The target is a plasmid stabilization system protein from Lentilactobacillus, and the binder is a nanobody (VHH) of 119 residues.

Target sequence: MDPYELSFSNDFQISLKQTIAIWESIGIDAGKIQTFVSDINTAVASLKIFPNRFANVDEKYRIPVPTKQIIIGDHYAILYRVKEATHTVEIGPTYNLKQMGITF

Starting design: ELQLVESGGGLVQAGGSLTVSCAASGDISRLNWMGWSRQAPGKERELVAEIYRSGLINYADTVKGRFTISRDNAKNTLYLQMNSLKPEDTAMYYCAANLIVGTVHNYHWGQGTQVTVSG

Predicted starting complex, target first:
């Protein structure tokens, strides 16, 4: 099994920081924030193997590039792209599933 | 060194149920991720179910609603309950785990257990 390399987008970095900042501002427990970050790191790392296991969501979200998502709990997901030519998984934004629009 | 040993495979009729188990040689409560993959003859290996340390669970679309992953930390065992089995589920089933130490990801794989669905 030949793991993919990960490529982290600016969208990933910005969206994660924004989500954490919002949670802190409304008083979400630090333990819950730590768990969320740990789940994100684990989920992203898991995409190094079998990244095609999840369905495309580009039509659903009207994204012009083939794009997949990995669900984080009940409320969040991470968008990502599998780039077979470079054997790379490009990690996109974390977003709330109730969000009206998403760009990647 | 973490070792993973699968068991519980066998022959089962289509429509039937089977549970496969993965016994770990160490404490699974600290593992960041565990999962089940499978490889059918002539096909690529695919991940069918995964469970995170937090208890978060994901399934591949091909098994969603029919398979249930679970773990028993007290017994250091991971389970895959397979219901409504189809001939297409015939495969060698492999247990996997990931332990993160600092920034290093350590993946461990078992040797597999064969599941054969007839009819």
């Amino acid at each position: 099994m030949d793991p993919y390399e990960l490529s982290f987008s600016n969208d990933f970095q910005i969206s994660l920081k924004q989500t954490i900042a919002i949670w802190e501002s409304i008083g979400i427990d630090a333990g819950k924030i730590q768990t969320f970050v740990s789940d994100i790191n684990t989920a992203v790392a898991s995409l190094k193997i079998f990244p095609n296991r999840f369905a495309n969501v580009d039509e659903k979200y009207r994204i012009p590039v083939p794009t997949k998502q990995i669900i984080i709990g009940d409320h969040y997901a991470i968008l990502y792209r599998v780039k077979e030519a470079t054997h790379t998984v490009e990690i996109g934004p974390t977003y709330n599933l109730k969000q009206m629009g998403i760009t990647f | 060194e973490l070792q993973l040993v699968e068991s519980g495979g066998g022959l089962v009729q289509a429509g039937g149920s089977l549970t496969v188990s993965c016994a770990a040689s160490g404490d699974i409560s600290r593992l960041n991720w565990m999962g089940w993959s499978r490889q059918a003859p002539g096909k690529e290996r695919e991940l069918v179910a995964e469970i995170y340390r937090s208890g978060l669970i994901n399934y591949a679309d091909t098994v969603k609603g029919r398979f249930t992953i679970s773990r028993d930390n007290a017994k250091n065992t991971l389970y895959l309950q397979m219901n409504s089995l189809k001939p297409e589920d015939t495969a060698m089933y492999y247990c996997a785990a990931n332990l993160i130490v600092g920034t290093v990801h350590n993946y461990h794989w078992g040797q597999g257990t064969q599941v054969t669905v007839s009819g």

All structures and changes in binding described here are computed, and none has been measured. The starting design has no reliable placement on the target, so its contacts cannot be assigned. It is the first incumbent, the best design so far, against which a trial is judged. Substitutions are always in the binder, and numbering runs sequentially along each chain, without an antibody scheme.

## Trial 1: positions 52, 58 and 107

Y to V at position 52, N to L at position 58 and Y to Q at position 107 are together predicted to be harmful. CDR2 and CDR3 each lose an aromatic ring, but neither design has a dependable pose, and no single substitution can be blamed.

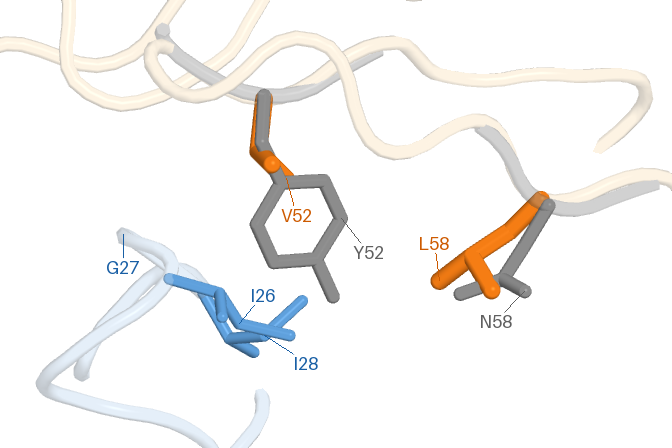
Y52V and N58L near target I26, G27 and I28, with the old binder overlaid on the new pose, old side chains gray, new ones orange and target residues blue. Throughout, dashed lines are the polar contacts of just the one model drawn; some don't hold up in repeat predictions, and the text doesn't count them.

## Trial 2: position 54

S to R at position 54 is predicted to be harmful. A small hydroxyl side chain in CDR2 becomes long and positively charged, with no trustworthy contacts to explain the result.

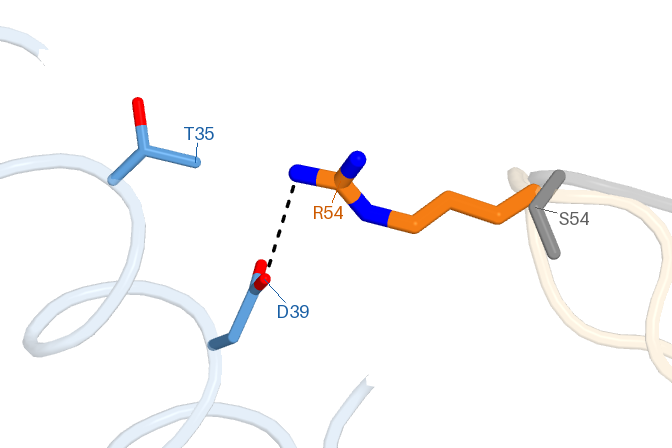
S54R with target T35 and D39, the old binder overlaid on the new pose.

## Trial 3: position 50

For E to Q at position 50, the predicted effect is harmful. This CDR2 residue keeps roughly its size and loses its negative charge, which suggests that the charge matters, although the placement remains uncertain.

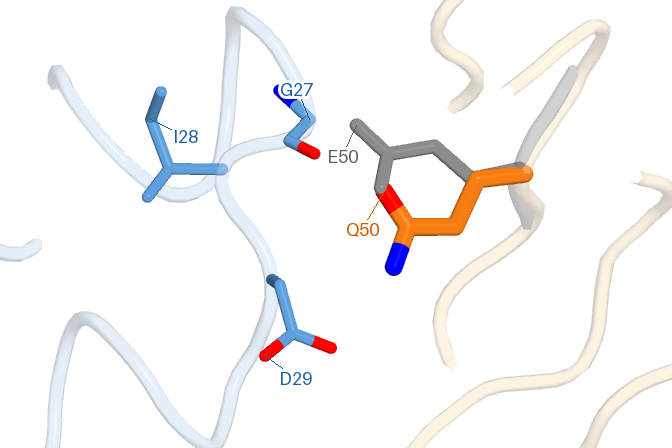
E50Q with target G27, I28 and D29, the old binder laid onto the new pose.

## Trial 4: positions 32, 54 and 59

Combining N to T at position 32, S to N at position 54 and Y to L at position 59 is predicted to be harmful. Polar residues in CDR1 and CDR2 change shape and CDR2 loses a ring, but these effects cannot be separated.

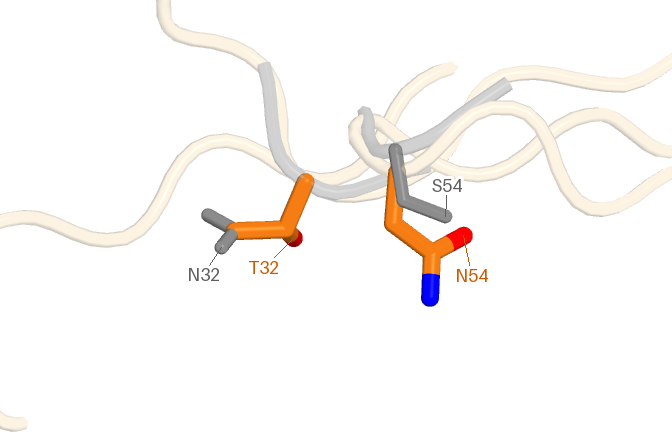
S54N and N32T, the old binder overlaid on the new pose, with no target residue near enough to draw.

## Trial 5: positions 32, 52 and 107

N to H at position 32, Y to L at position 52 and Y to W at position 107 make a set predicted to be harmful. CDR1 gains a ring, CDR2 loses one and CDR3 takes a larger one, without a credible pose emerging.

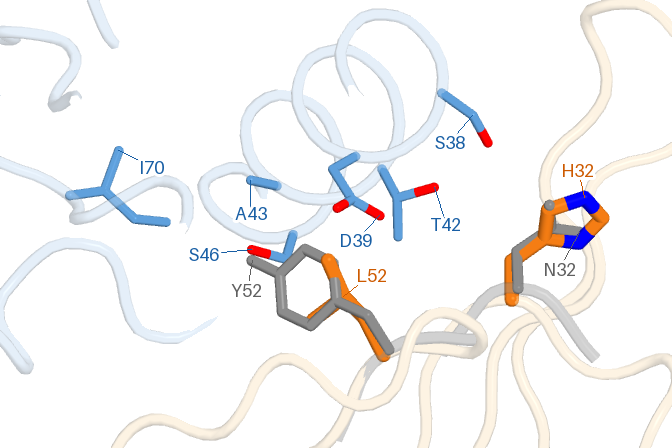
Y52L and N32H with target residues including D39, T42, A43 and S46.

## Trial 6: position 58

Alone, N to V at position 58 is predicted to be harmful. A polar amide in CDR2 gives way to a branched hydrophobic group, and what either touches is unresolved.

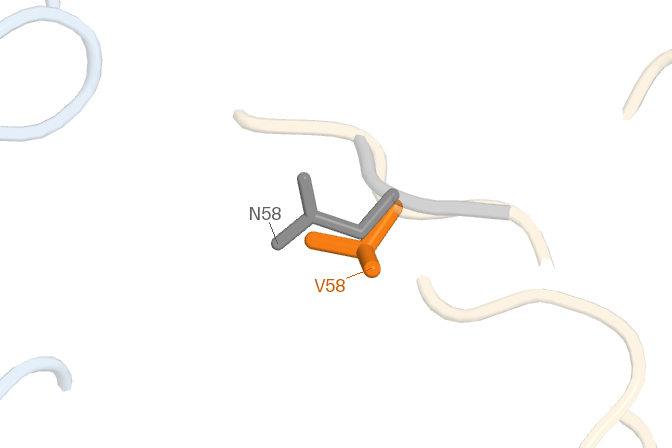
N58V, the old binder superposed on the new pose, with no target residue in drawing range.

## Trial 7: positions 52, 56 and 107

This trial joins Y to H at position 52, L to D at position 56 and Y to N at position 107, and is predicted to be harmful. All three reduce hydrophobic surface, a possible cost that no reliable contacts can confirm.

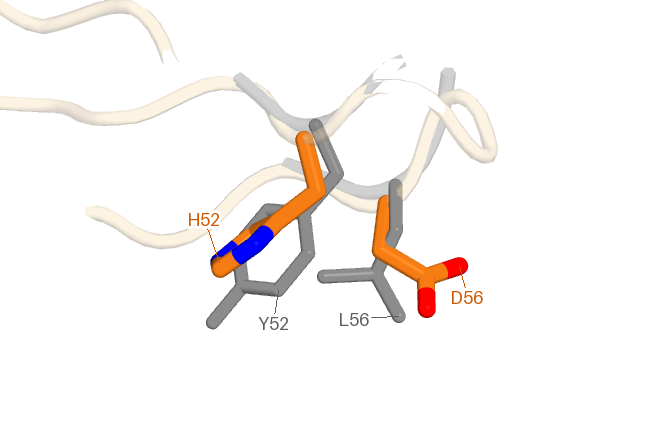
Y52H and L56D, the old binder laid onto the new pose, with no target residue close enough to show.

## Trial 8: positions 50, 52 and 56

Together, E to V at position 50, Y to H at position 52 and L to F at position 56 are predicted to be harmful. CDR2 loses an acid and has its bulk redistributed, while the binder's placement stays unsettled.

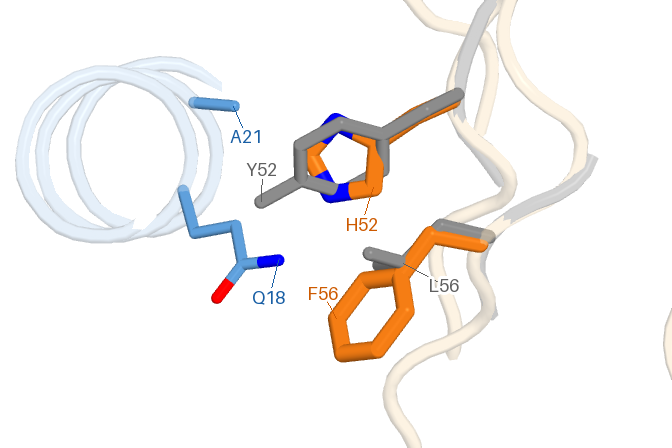
Y52H and L56F with target Q18 and A21, the old binder overlaid on the new pose.

## Trial 9: position 107

Y to R at position 107 is predicted to be harmful. A flexible cation may be a poor replacement for an aromatic ring in CDR3, though neither pose is firm enough to show why.

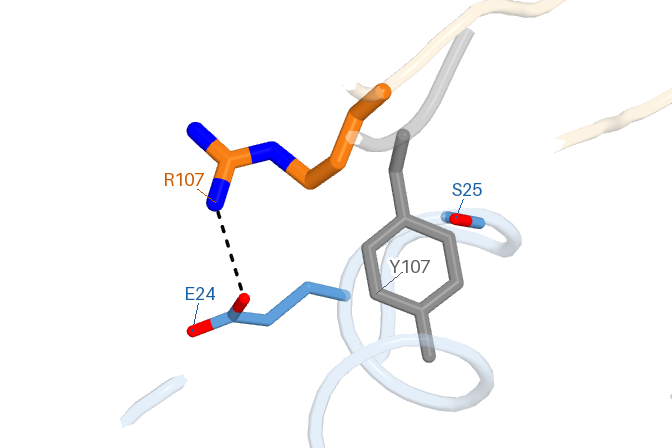
Y107R with target E24 and S25, the old binder superposed on the new pose.

## Trial 10: position 33

The prediction for W to Y at position 33 is a harmful change. Tyrosine offers CDR1 a smaller aromatic face than tryptophan, but there is no dependable interface to inspect. The starting design remains the incumbent.

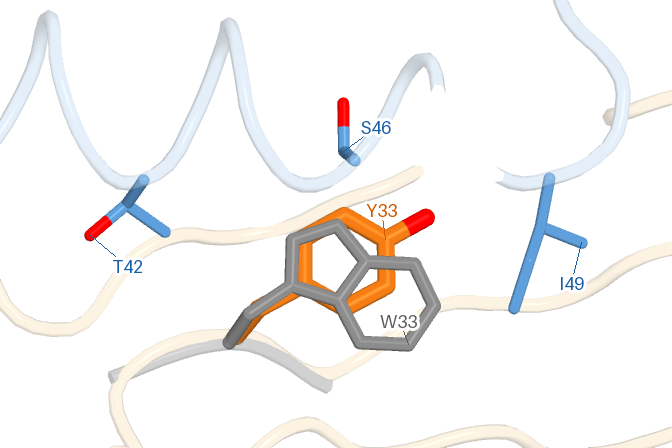
W33Y with target T42, S46 and I49.

## Trial 11: position 107

Y to F at position 107 is predicted to be very helpful. With just a hydroxyl removed, the binder takes a well-defined pose in which its F107 rests against target K48 and I49. A phenyl ring plausibly suits the hydrocarbon stem of that lysine and the nonpolar isoleucine beside it. The tyrosine had no assignable contacts, so the size of the gain is unexplained. This variant becomes the incumbent.

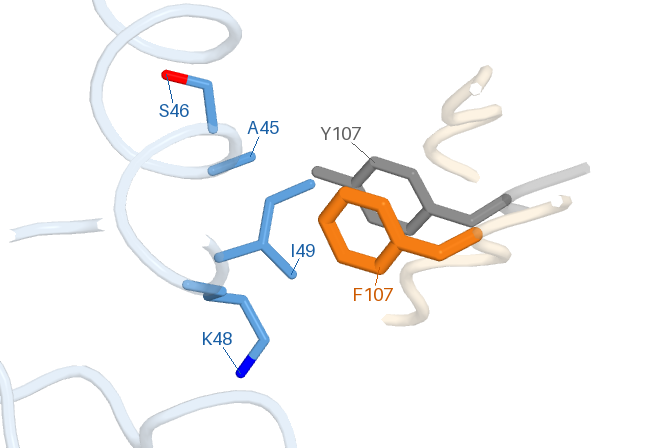
Y107F with target A45, S46, K48 and I49.

## Trial 12: position 50

Shortening the side chain, E to D at position 50, is predicted to be helpful. Binder E50 forms a salt bridge with target R53, whereas D50 only grazes that arginine. Binder I100 also loses its packing against target A45. Both changes are losses, so the contacts do not account for the improvement. D50 joins F107 in the incumbent.

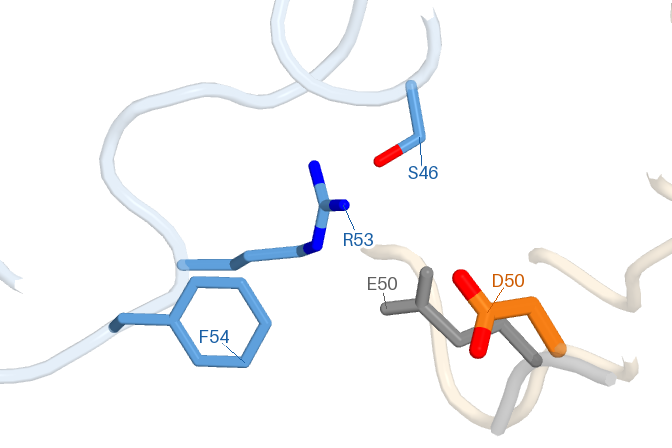
E50D with target S46, R53 and F54.

## Trial 13: positions 50, 58 and 98

D to E at position 50, N to R at position 58 and N to L at position 98 are jointly predicted to be helpful. Binder E50 regains the salt bridge to target R53. Where binder N58 hardly reaches target I71, the longer R58 lies against target F54 and I70 and hydrogen-bonds to the I71 backbone. In CDR3, L98 turns the asparagine's glancing contact with target A45 into packing, a natural match between nonpolar side chains.

The neighbours adjust as well. Binder I100 meets target A45 again, binder H105 gains a hydrogen bond to target K48, and binder F107 reaches target P3, while binder L56 leaves target D39 and G73. Fuller packing may underlie the gain, but no one substitution can take the credit. All three are carried forward.

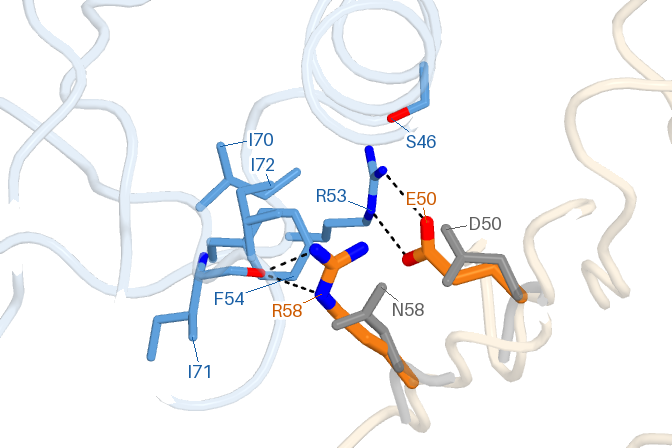
N58R and D50E with target S46, R53, F54, I70, I71 and I72.

## Trial 14: position 107

F to Y at position 107 is predicted to be harmless, leaving the design about level. Tyrosine keeps the packing against target P3, K48 and I49 and adds a hydrogen bond to the backbone of target A45, for no evident benefit. The hydroxyl is therefore tolerated here, and the large effect in trial 11 apparently depends on the rest of the binder, which now differs at positions 58 and 98. The incumbent keeps F107.

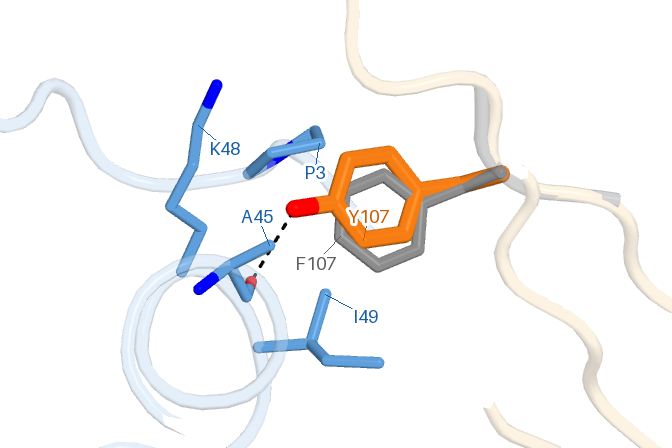
F107Y with target P3, A45, K48 and I49.

## Trial 15: position 58

With R to V at position 58, the predicted result is harmless, neither a gain nor a loss. Valine still touches target F54 but gives up target I70 and the hydrogen bond to the I71 backbone. Meanwhile binder L56 trades target I72 for target D39 and G73. The arginine's extra contacts seem dispensable, or else are offset by that shift. Valine did not rescue the starting design in trial 6, so it too may rely on support elsewhere. R58 stays.

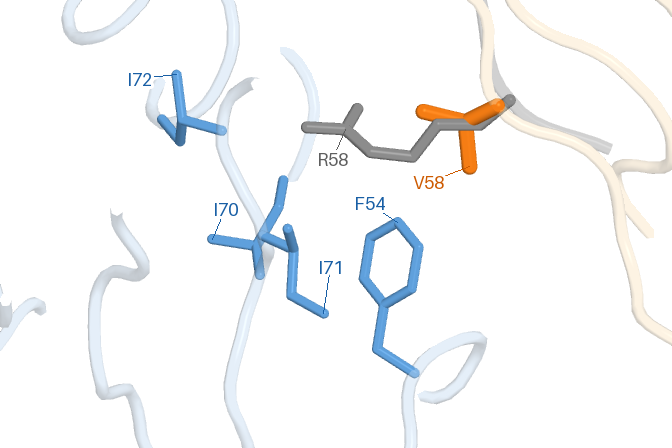
R58V with target F54, I70, I71 and I72.

## Trial 16: positions 33, 98 and 107

W to H at position 33, L to F at position 98 and F to I at position 107 are together predicted to be severely harmful. In the incumbent, W33 covers target T42, S46 and I49, L98 meets target A45, and F107 lies on target P3, K48 and I49. The variant can no longer be placed reliably. All three positions press on the same helical stretch and its end, so reshaping them at once probably spoils the fit, though their separate shares are unknown. None is kept.

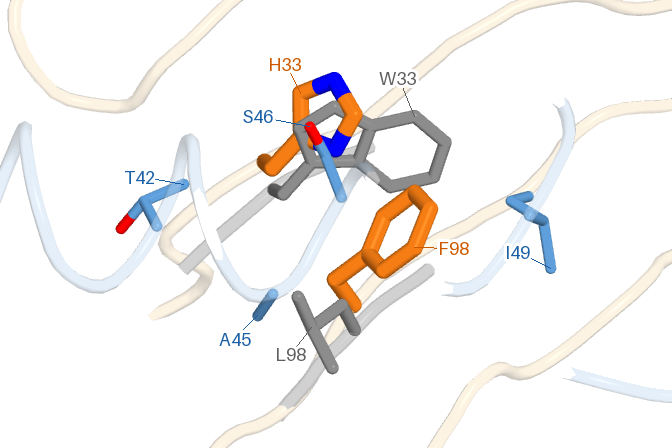
W33H and L98F with target T42, A45, S46 and I49.

## Trial 17: position 107

Enlarging the ring, F to W at position 107, is predicted to be harmless, with essentially no change. Tryptophan retains target I49 and picks up target S46 in place of P3 and K48. This patch seems to accept several aromatic shapes within an established interface. The incumbent is unchanged.

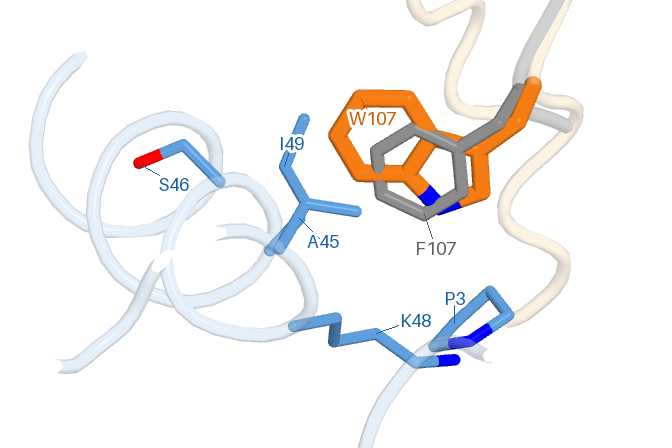
F107W with target P3, A45, S46, K48 and I49.

## The best design and what the target favors

The best design is that of trial 13, with a confidently modelled interface and predicted binding far better than the start. It carries N to R at position 58, N to L at position 98 and Y to F at position 107.

Final design: ELQLVESGGGLVQAGGSLTVSCAASGDISRLNWMGWSRQAPGKERELVAEIYRSGLIRYADTVKGRFTISRDNAKNTLYLQMNSLKPEDTAMYYCAALLIVGTVHNFHWGQGTQVTVSG

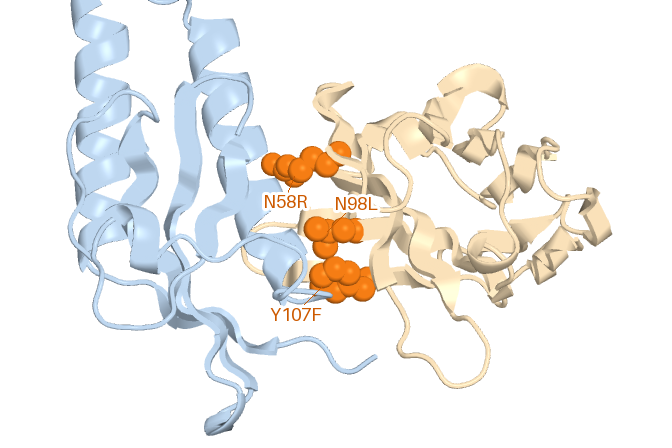
The whole final complex, with the target pale blue, the binder pale orange and side chains that differ from the start as orange spheres.

The predictions favor aromatic and aliphatic cover for the target surface from N41 to F50. Binder W33 spans target T42, S46 and I49, binder L98 and I100 meet target A45, and binder H105 hydrogen-bonds to target K48. Binder position 107 suits an aromatic ring against target I49. Phenylalanine is the safest choice, with tyrosine and tryptophan comparable in the best design. The binder's framework residues S37, R45, L47 and W109 gather around target F50, though none is varied here.

In CDR2, the predictions favor an acid at position 50 near target R53, without requiring a salt bridge. Position 58 accepts arginine or valine against target F54 once the rest is in place. Binder Y52 lies on target D39, T42 and A43, binder S54 hydrogen-bonds to target D39, and binder L56 touches target I72.

In the starting background, the predictions disfavor tyrosine at binder position 33, glutamine at 50, valine at 58, and arginine at 54 or 107. Every set that replaces binder Y52 also fares worse, although none isolates it. In the best design, they argue most strongly against placing histidine at 33, phenylalanine at 98 and isoleucine at 107 together.